User: What chemical problem does this site pose? The target is an FHA domain-containing protein from Acidihalobacter, and the binder is a 69-residue minibinder.

Target sequence: MKDKRSIERRRWDRLASFPLIDCEGKLVTHNRRRTVERRVRRELRAKELRLRFQGRDFIMRETSILLGRQSECAIVVADPLVSREHVRIERRGDQYVLADTSRNGTYVQFHGSQQVHHVKQGELVLSSPGMLLMGRVFAGQGYEQNIVYFDMA

Starting binder: SEPAIRPDGSLTPEHLRREIAVLEQLIRELRRQLAAAPEGDGERREYLRQLIVFARERADTYREELRRQ

The predicted pose of the binder on its target:
């Protein structure tokens, strides 16, 4: 159910409520009864980066992941304005850093901020929850479908 | 398929012209929204200015790339 005053809250609710339960069979191989154990383990480790793209959840388990148009990326965005290897997110100590190597750059907006960061051939620390958009500004037709939401739990 | 993308990832001249036109239309719309925004709504006006700057920068980059091809 959509409510205009809660649209932004609904977007972040989707990020915060990443479904750990899926109706597909192979997803049962990851025991969901360990949700409590994951909360305990979170206290013993650096925050875990979680990404959501077009309703799909991605949990960064590697020290580096690639986002872009090519099929080998952890998140694949089929858009001609997105570079094959567009942007990399790297875990550096207890921080996550976004490193752009694209032709068009990456636009980043943190939750609760109106500041838009344009990262092009540069880096940005992902210090709080937010959204990123590869190759397009946060405006125009259809830009929302390419937003990647990110959060650290 | 994507005839708009070369093997090196660059856009063809035809696609560059199309994207430039899209950006020009977007800038016109953003400027209209900025002109309609209340003078006292500084946050909205600043946000719109940021988007206009980024869209112009992108269009300039495409124009330069087009000249090189």

Expert: The binder must cover a chemically mixed surface of strands and loops. The target's nonpolar P80, L81 and V116 and aromatic Y107 share it with the amides of N104, Q109 and Q114 and the charges of R103 and R136. Burying nonpolar groups generally helps, but polar groups that lose their water need new partners. The binder approaches with an N-terminal loop and two helices. All structures and outcomes here are computed predictions, not measurements.

User: What does I5M do in the binder's loop?

Expert: It is predicted to be tolerated, ranking level with the start. M5 lies against the target's R69 and P80 just as I5 does, so either nonpolar shape seems to serve. I5 stays.

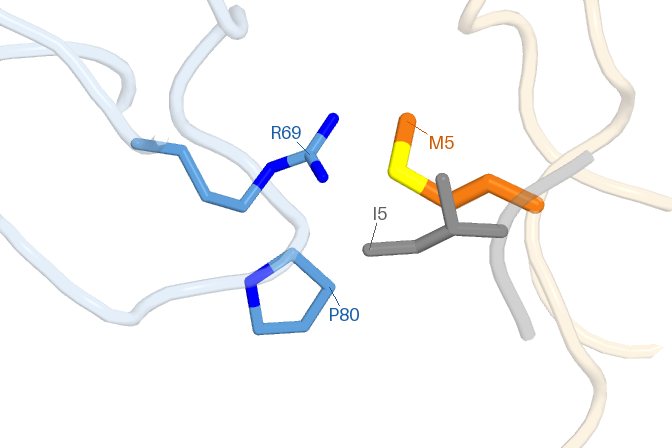
I5M beside target R69 and P80, with the old side chain gray, the new one orange and target residues blue. Throughout, dashed lines are the polar contacts of just the one model drawn; only those that persist from model to model count as bonds in the text.

User: And I5M together with S10D?

Expert: The ranking is again about the same. Loop residue S10 only grazes the target's R103, whereas D10 forms a salt bridge with it. Water may compete for these charges, leaving little net gain. Neither change is kept.

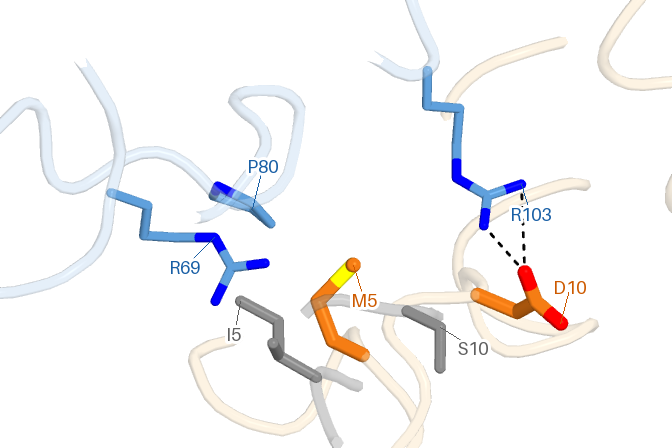
I5M and S10D with target R69, P80 and R103.

User: What about E43N and F54L, in helix 2?

Expert: This pair ranks better and becomes the parent, the design that further changes build on. N43 gives up E43's hydrogen bond to the target's Q114. L54 keeps F54's contacts with target Y107 and V116 but trades H118 for V137, and the binder's Q50 now rests against V116. Leucine may fit this surface more easily than a rigid ring, though the trial cannot separate the two changes.

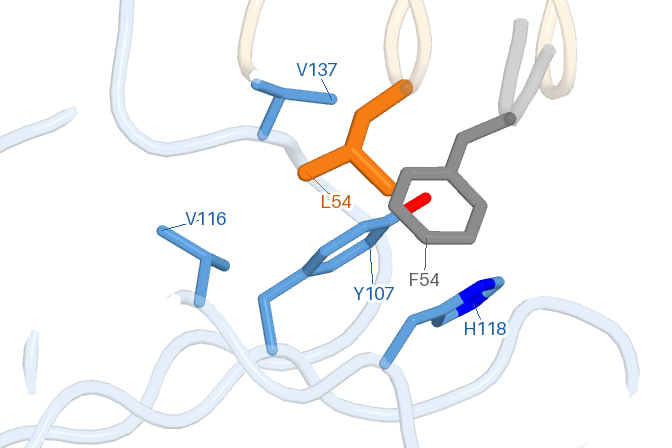
F54L among target Y107, V116, H118 and V137.

User: How do T12S and H15F fare?

Expert: Together they are predicted to be advantageous, and both are carried forward. Loop position 12 has no lasting target contact either way. In helix 1, H15 has none either, but F15 covers the target's P80 and L81. The binder's Y62 also reaches L81, while L11 leaves it. Burying this nonpolar patch under a ring is the likely benefit, although H15F is not tested alone.

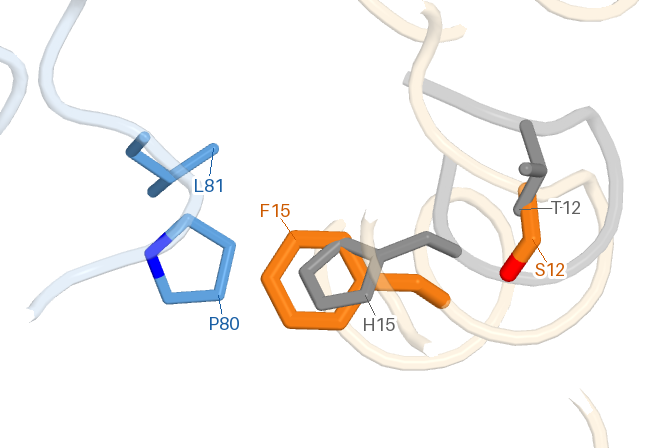
H15F and T12S with target P80 and L81.

User: What happens with L11Q and R44K?

Expert: They rank far worse, so the parent stands. In the loop, L11 touches the target's P80 and R103, while Q11 keeps only R103. The binder's A4 also leaves P80, and its E19 loses a salt bridge to target R136. Position 44 in helix 2 merely brushes Q114 either way, which suggests the trouble is lost nonpolar cover on P80.

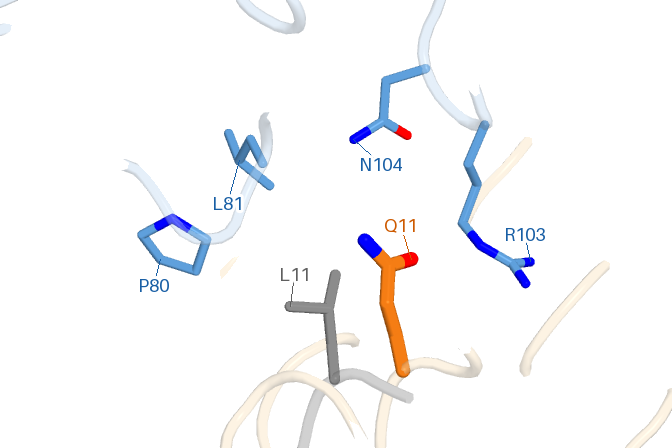
L11Q with target P80, L81, R103 and N104.

User: And Q50L with L54V, in helix 2?

Expert: The pair is predicted to be severely damaging and is dropped. In the parent, Q50 hydrogen-bonds to the backbone of target Q114 and V116, and L54 sits against Y107 and V116. Leucine's side chain cannot make those bonds, and valine is shorter and less suited to a helix. The variant cannot be placed reliably on the target, so these explanations rest on chemistry alone.

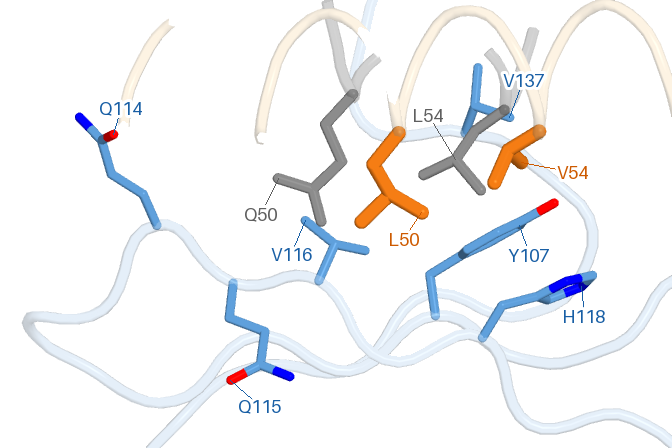
L54V and Q50L with target Y107, Q114, Q115, V116, H118 and V137.

User: What do N43E and Y47R do in that helix?

Expert: They rank far below the parent and are discarded. Position 43 hardly reaches the target's Q114 in either form. R47 preserves Y47's hydrogen bond to target Q109 but loses the ring's close fit against Q109 and Q114. The hydrogen bond alone may therefore be insufficient.

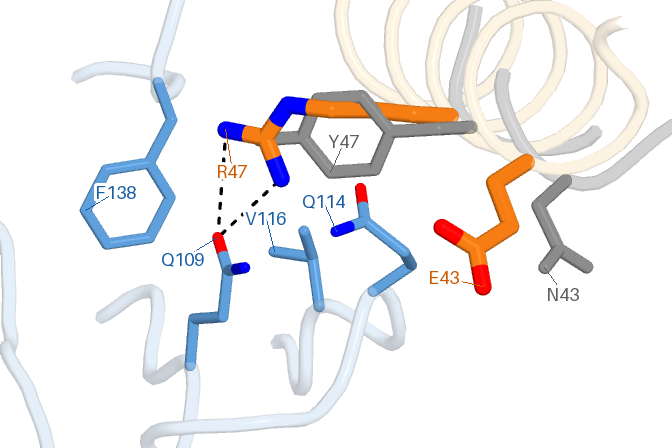
Y47R and N43E with target Q109, Q114, V116 and F138.

User: Suppose Y47R comes with R58Q instead?

Expert: That is predicted to be strongly damaging, and the parent is unchanged. R47 again keeps only its bond to Q109. Further along helix 2, R58 lies against the target's N104 and Y107 and hydrogen-bonds to both, including N104's backbone. Q58 exchanges all this for a bond to the backbone of G135. It removes a positive charge near target K120, but any relief seems outweighed. With Y47R present, R58Q's own cost is uncertain.

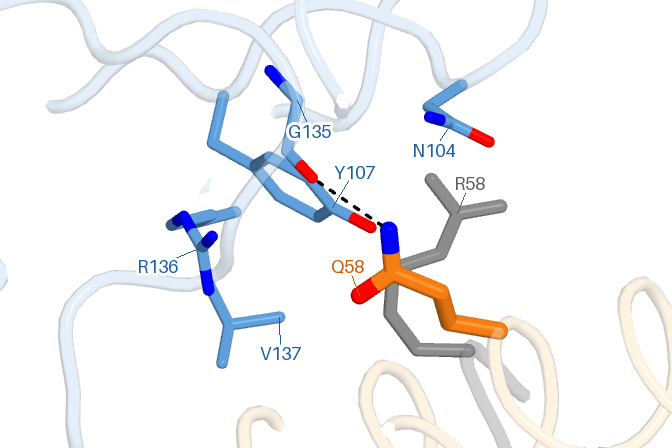
R58Q with target N104, Y107, G135, R136 and V137.

User: What about A4S and L11F in the loop?

Expert: They rank worse and are not kept. Both A4 and L11 touch the target's P80, and neither replacement does, though F11 retains R103. The binder's I5 also leaves R69, and the E19 salt bridge disappears. The loop seems to need a particular fit that a larger nonpolar group does not guarantee.

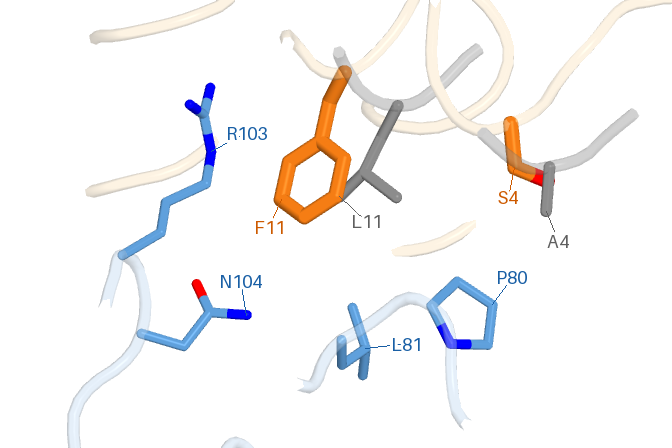
L11F and A4S with target P80, L81, R103 and N104.

User: And N43D by itself?

Expert: It is predicted to be tolerated, with no clear gain, so N43 stays. D43 sits closer against the target's Q114, while some neighboring contacts form and others break. This end of helix 2 appears to accept either an amide or an acid.

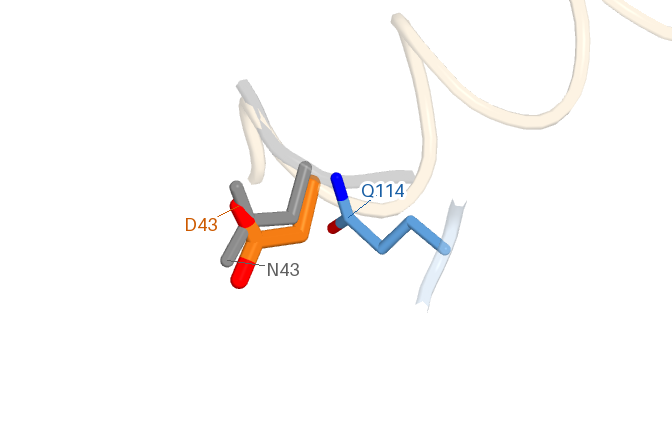
N43D beside target Q114.

User: How do E19Q and L26F fare in helix 1?

Expert: They rank far worse and are set aside. Q19 touches the target's L81 and hydrogen-bonds to R136, but lacks the charge for E19's salt bridge. L26 rests on target A139 and G140, whereas the bulkier F26 meets F138. Lost charge pairing, altered fit or both could be responsible.

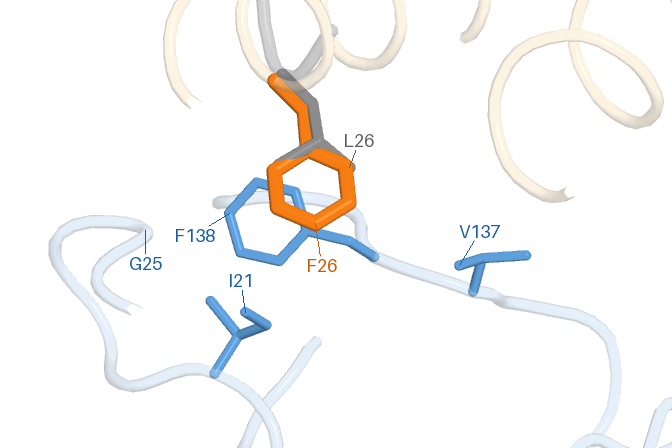
L26F with target I21, G25, V137 and F138, the old binder overlaid on the new pose.

User: What about E19K with Y62F?

Expert: This combination is predicted to be highly damaging, and the parent remains. K19 puts a positive charge where E19 pairs with the target's R136, making repulsion plausible. F62 removes the hydroxyl from Y62, which touches target L81 from helix 2. No dependable bound arrangement emerges, so neither effect can be checked against new contacts.

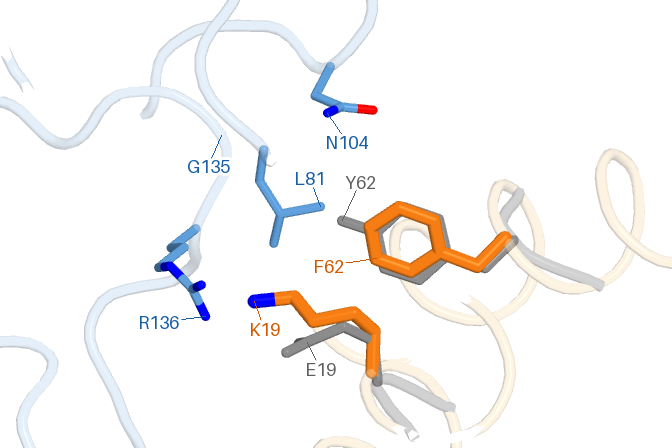
E19K and Y62F with target L81, N104, G135 and R136, the variant overlaid on the earlier design's pose.

User: And L26N with L54D?

Expert: The design ranks worse, so both leucines stay. N26 keeps the contacts with target A139 and G140 and adds a hydrogen bond to A139's backbone. D54 keeps Y107 but trades V116 for V137, and the binder's Q50 loses its bond to Q114's backbone. Placing a carboxylate against largely nonpolar neighbors is probably costly, though N26 may contribute.

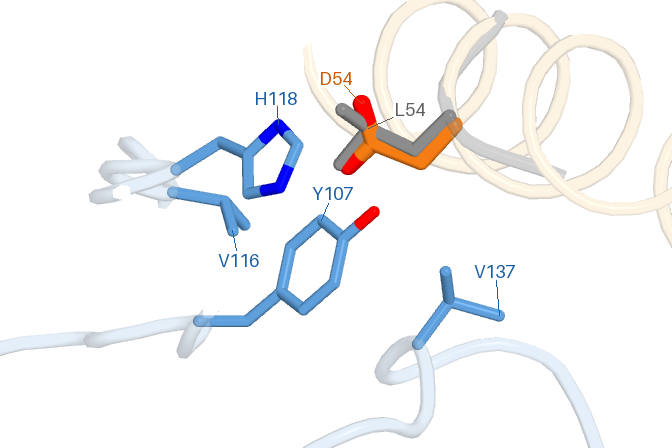
L54D among target Y107, V116, H118 and V137.

User: What does I5A do alongside L11F?

Expert: The two are predicted to be damaging and are left behind. A5 appears too short to keep I5's contacts with the target's R69 and P80. F11 again misses P80, and the E19 salt bridge is again lost. As with the earlier L11F pair, withdrawing the loop from P80 accompanies a poorer ranking.

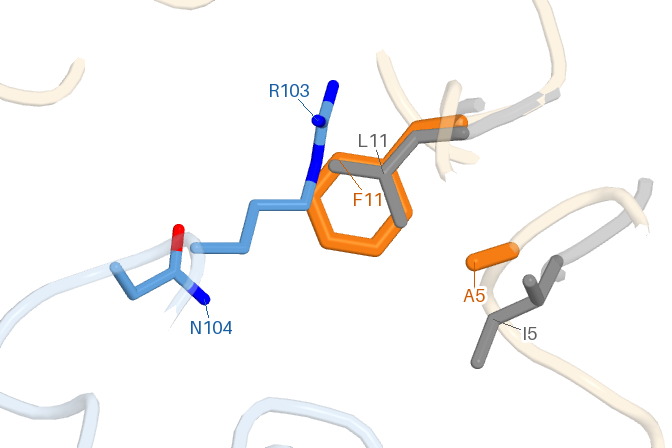
L11F and I5A with target R103 and N104, the old binder overlaid on the new pose.

User: What happens with Y47D and R58P?

Expert: They rank worse and are not adopted. D47 touches the target's Q114 but loses Q109. P58 only skims Y107, makes none of R58's hydrogen bonds and may distort helix 2. The binder shifts, bringing helix 1 against target W12 and L15. The contacts do not explain why this drop is smaller than with Y47R and R58Q.

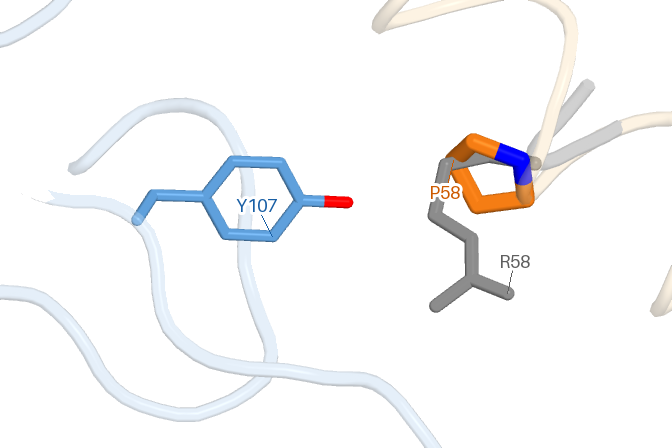
R58P beside target Y107, the old binder overlaid on the new pose.

User: And Y62H alone?

Expert: It is predicted to be advantageous and becomes the parent. H62 touches the target's L81 as Y62 does, and the binder's R58 gains contact with V137. The smaller ring may let R58, a helical turn away, settle more closely. The gain belongs to this single change, but the mechanism is an inference.

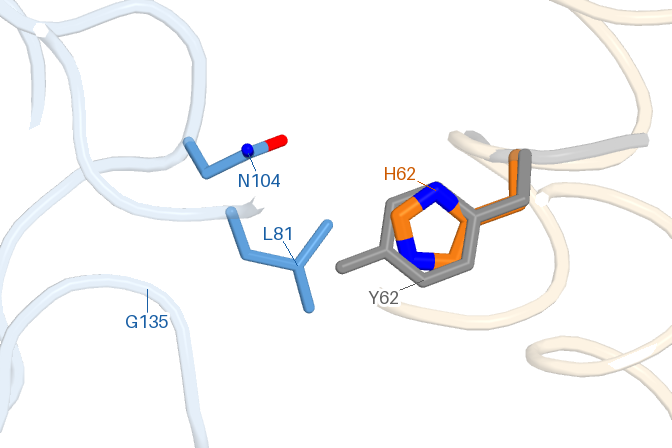
Y62H with target L81, N104 and G135.

User: What about Y47L with R58K?

Expert: They rank far worse, and neither is kept. L47 loses the hydrogen bond to the target's Q109 and only grazes Q109, Q114 and V116. K58 bonds to G135's backbone, abandoning N104, Y107 and V137. Lysine keeps the charge but lacks arginine's flat, branched hydrogen-bonding group, so charge alone may not suffice. Either change could drive the loss.

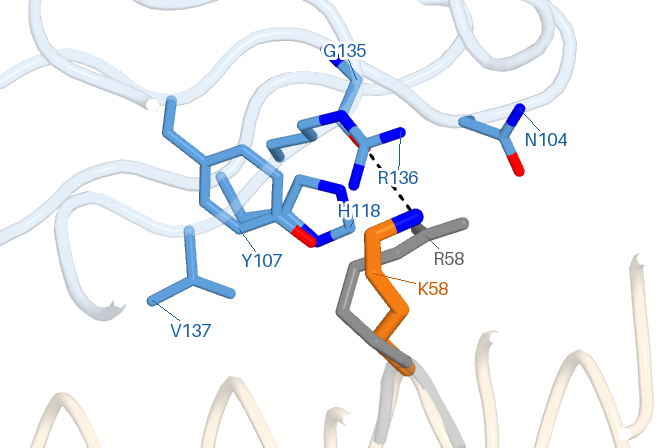
R58K with target N104, Y107, H118, G135, R136 and V137.

User: Which design comes out best?

Expert: The one carrying T12S, H15F, E43N, F54L and Y62H. It ranks far better than the start, and its interface is predicted with confidence.

Final binder: SEPAIRPDGSLSPEFLRREIAVLEQLIRELRRQLAAAPEGDGNRREYLRQLIVLARERADTHREELRRQ

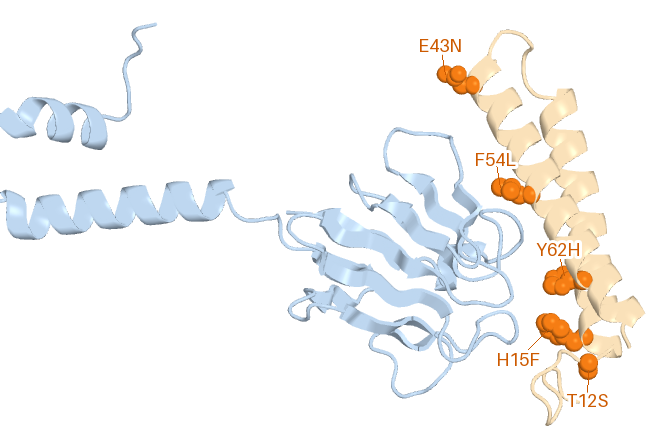
The final complex, with the target pale blue, the binder pale orange and side chains that differ from the start as orange spheres.

User: So what does this target want from a binder?

Expert: The predictions favor nonpolar cover for the target's P80 and L81, supplied by the binder's A4, I5, L11 and F15, with histidine preferred to tyrosine at 62. In helix 1 they favor an acidic E19 facing target R136, and L26 against A139 and G140.

Along helix 2, they favor Y47's ring and hydroxyl at target Q109, Q50's amide bonding to the backbone of Q114 and V116, a nonpolar L54 on Y107 and V116, and R58 bridging N104 and Y107. Binder E65 also pairs with target R103, though no trial changes it. Position 5 accepts methionine and position 43 aspartate, while an added salt bridge from position 10 brings no clear benefit.

The predictions argue against pulling the loop off P80, removing or reversing the charge at 19, putting an acid at 54, or replacing Y47, Q50 or R58. Those warnings all come from paired changes, so each position's individual share remains uncertain.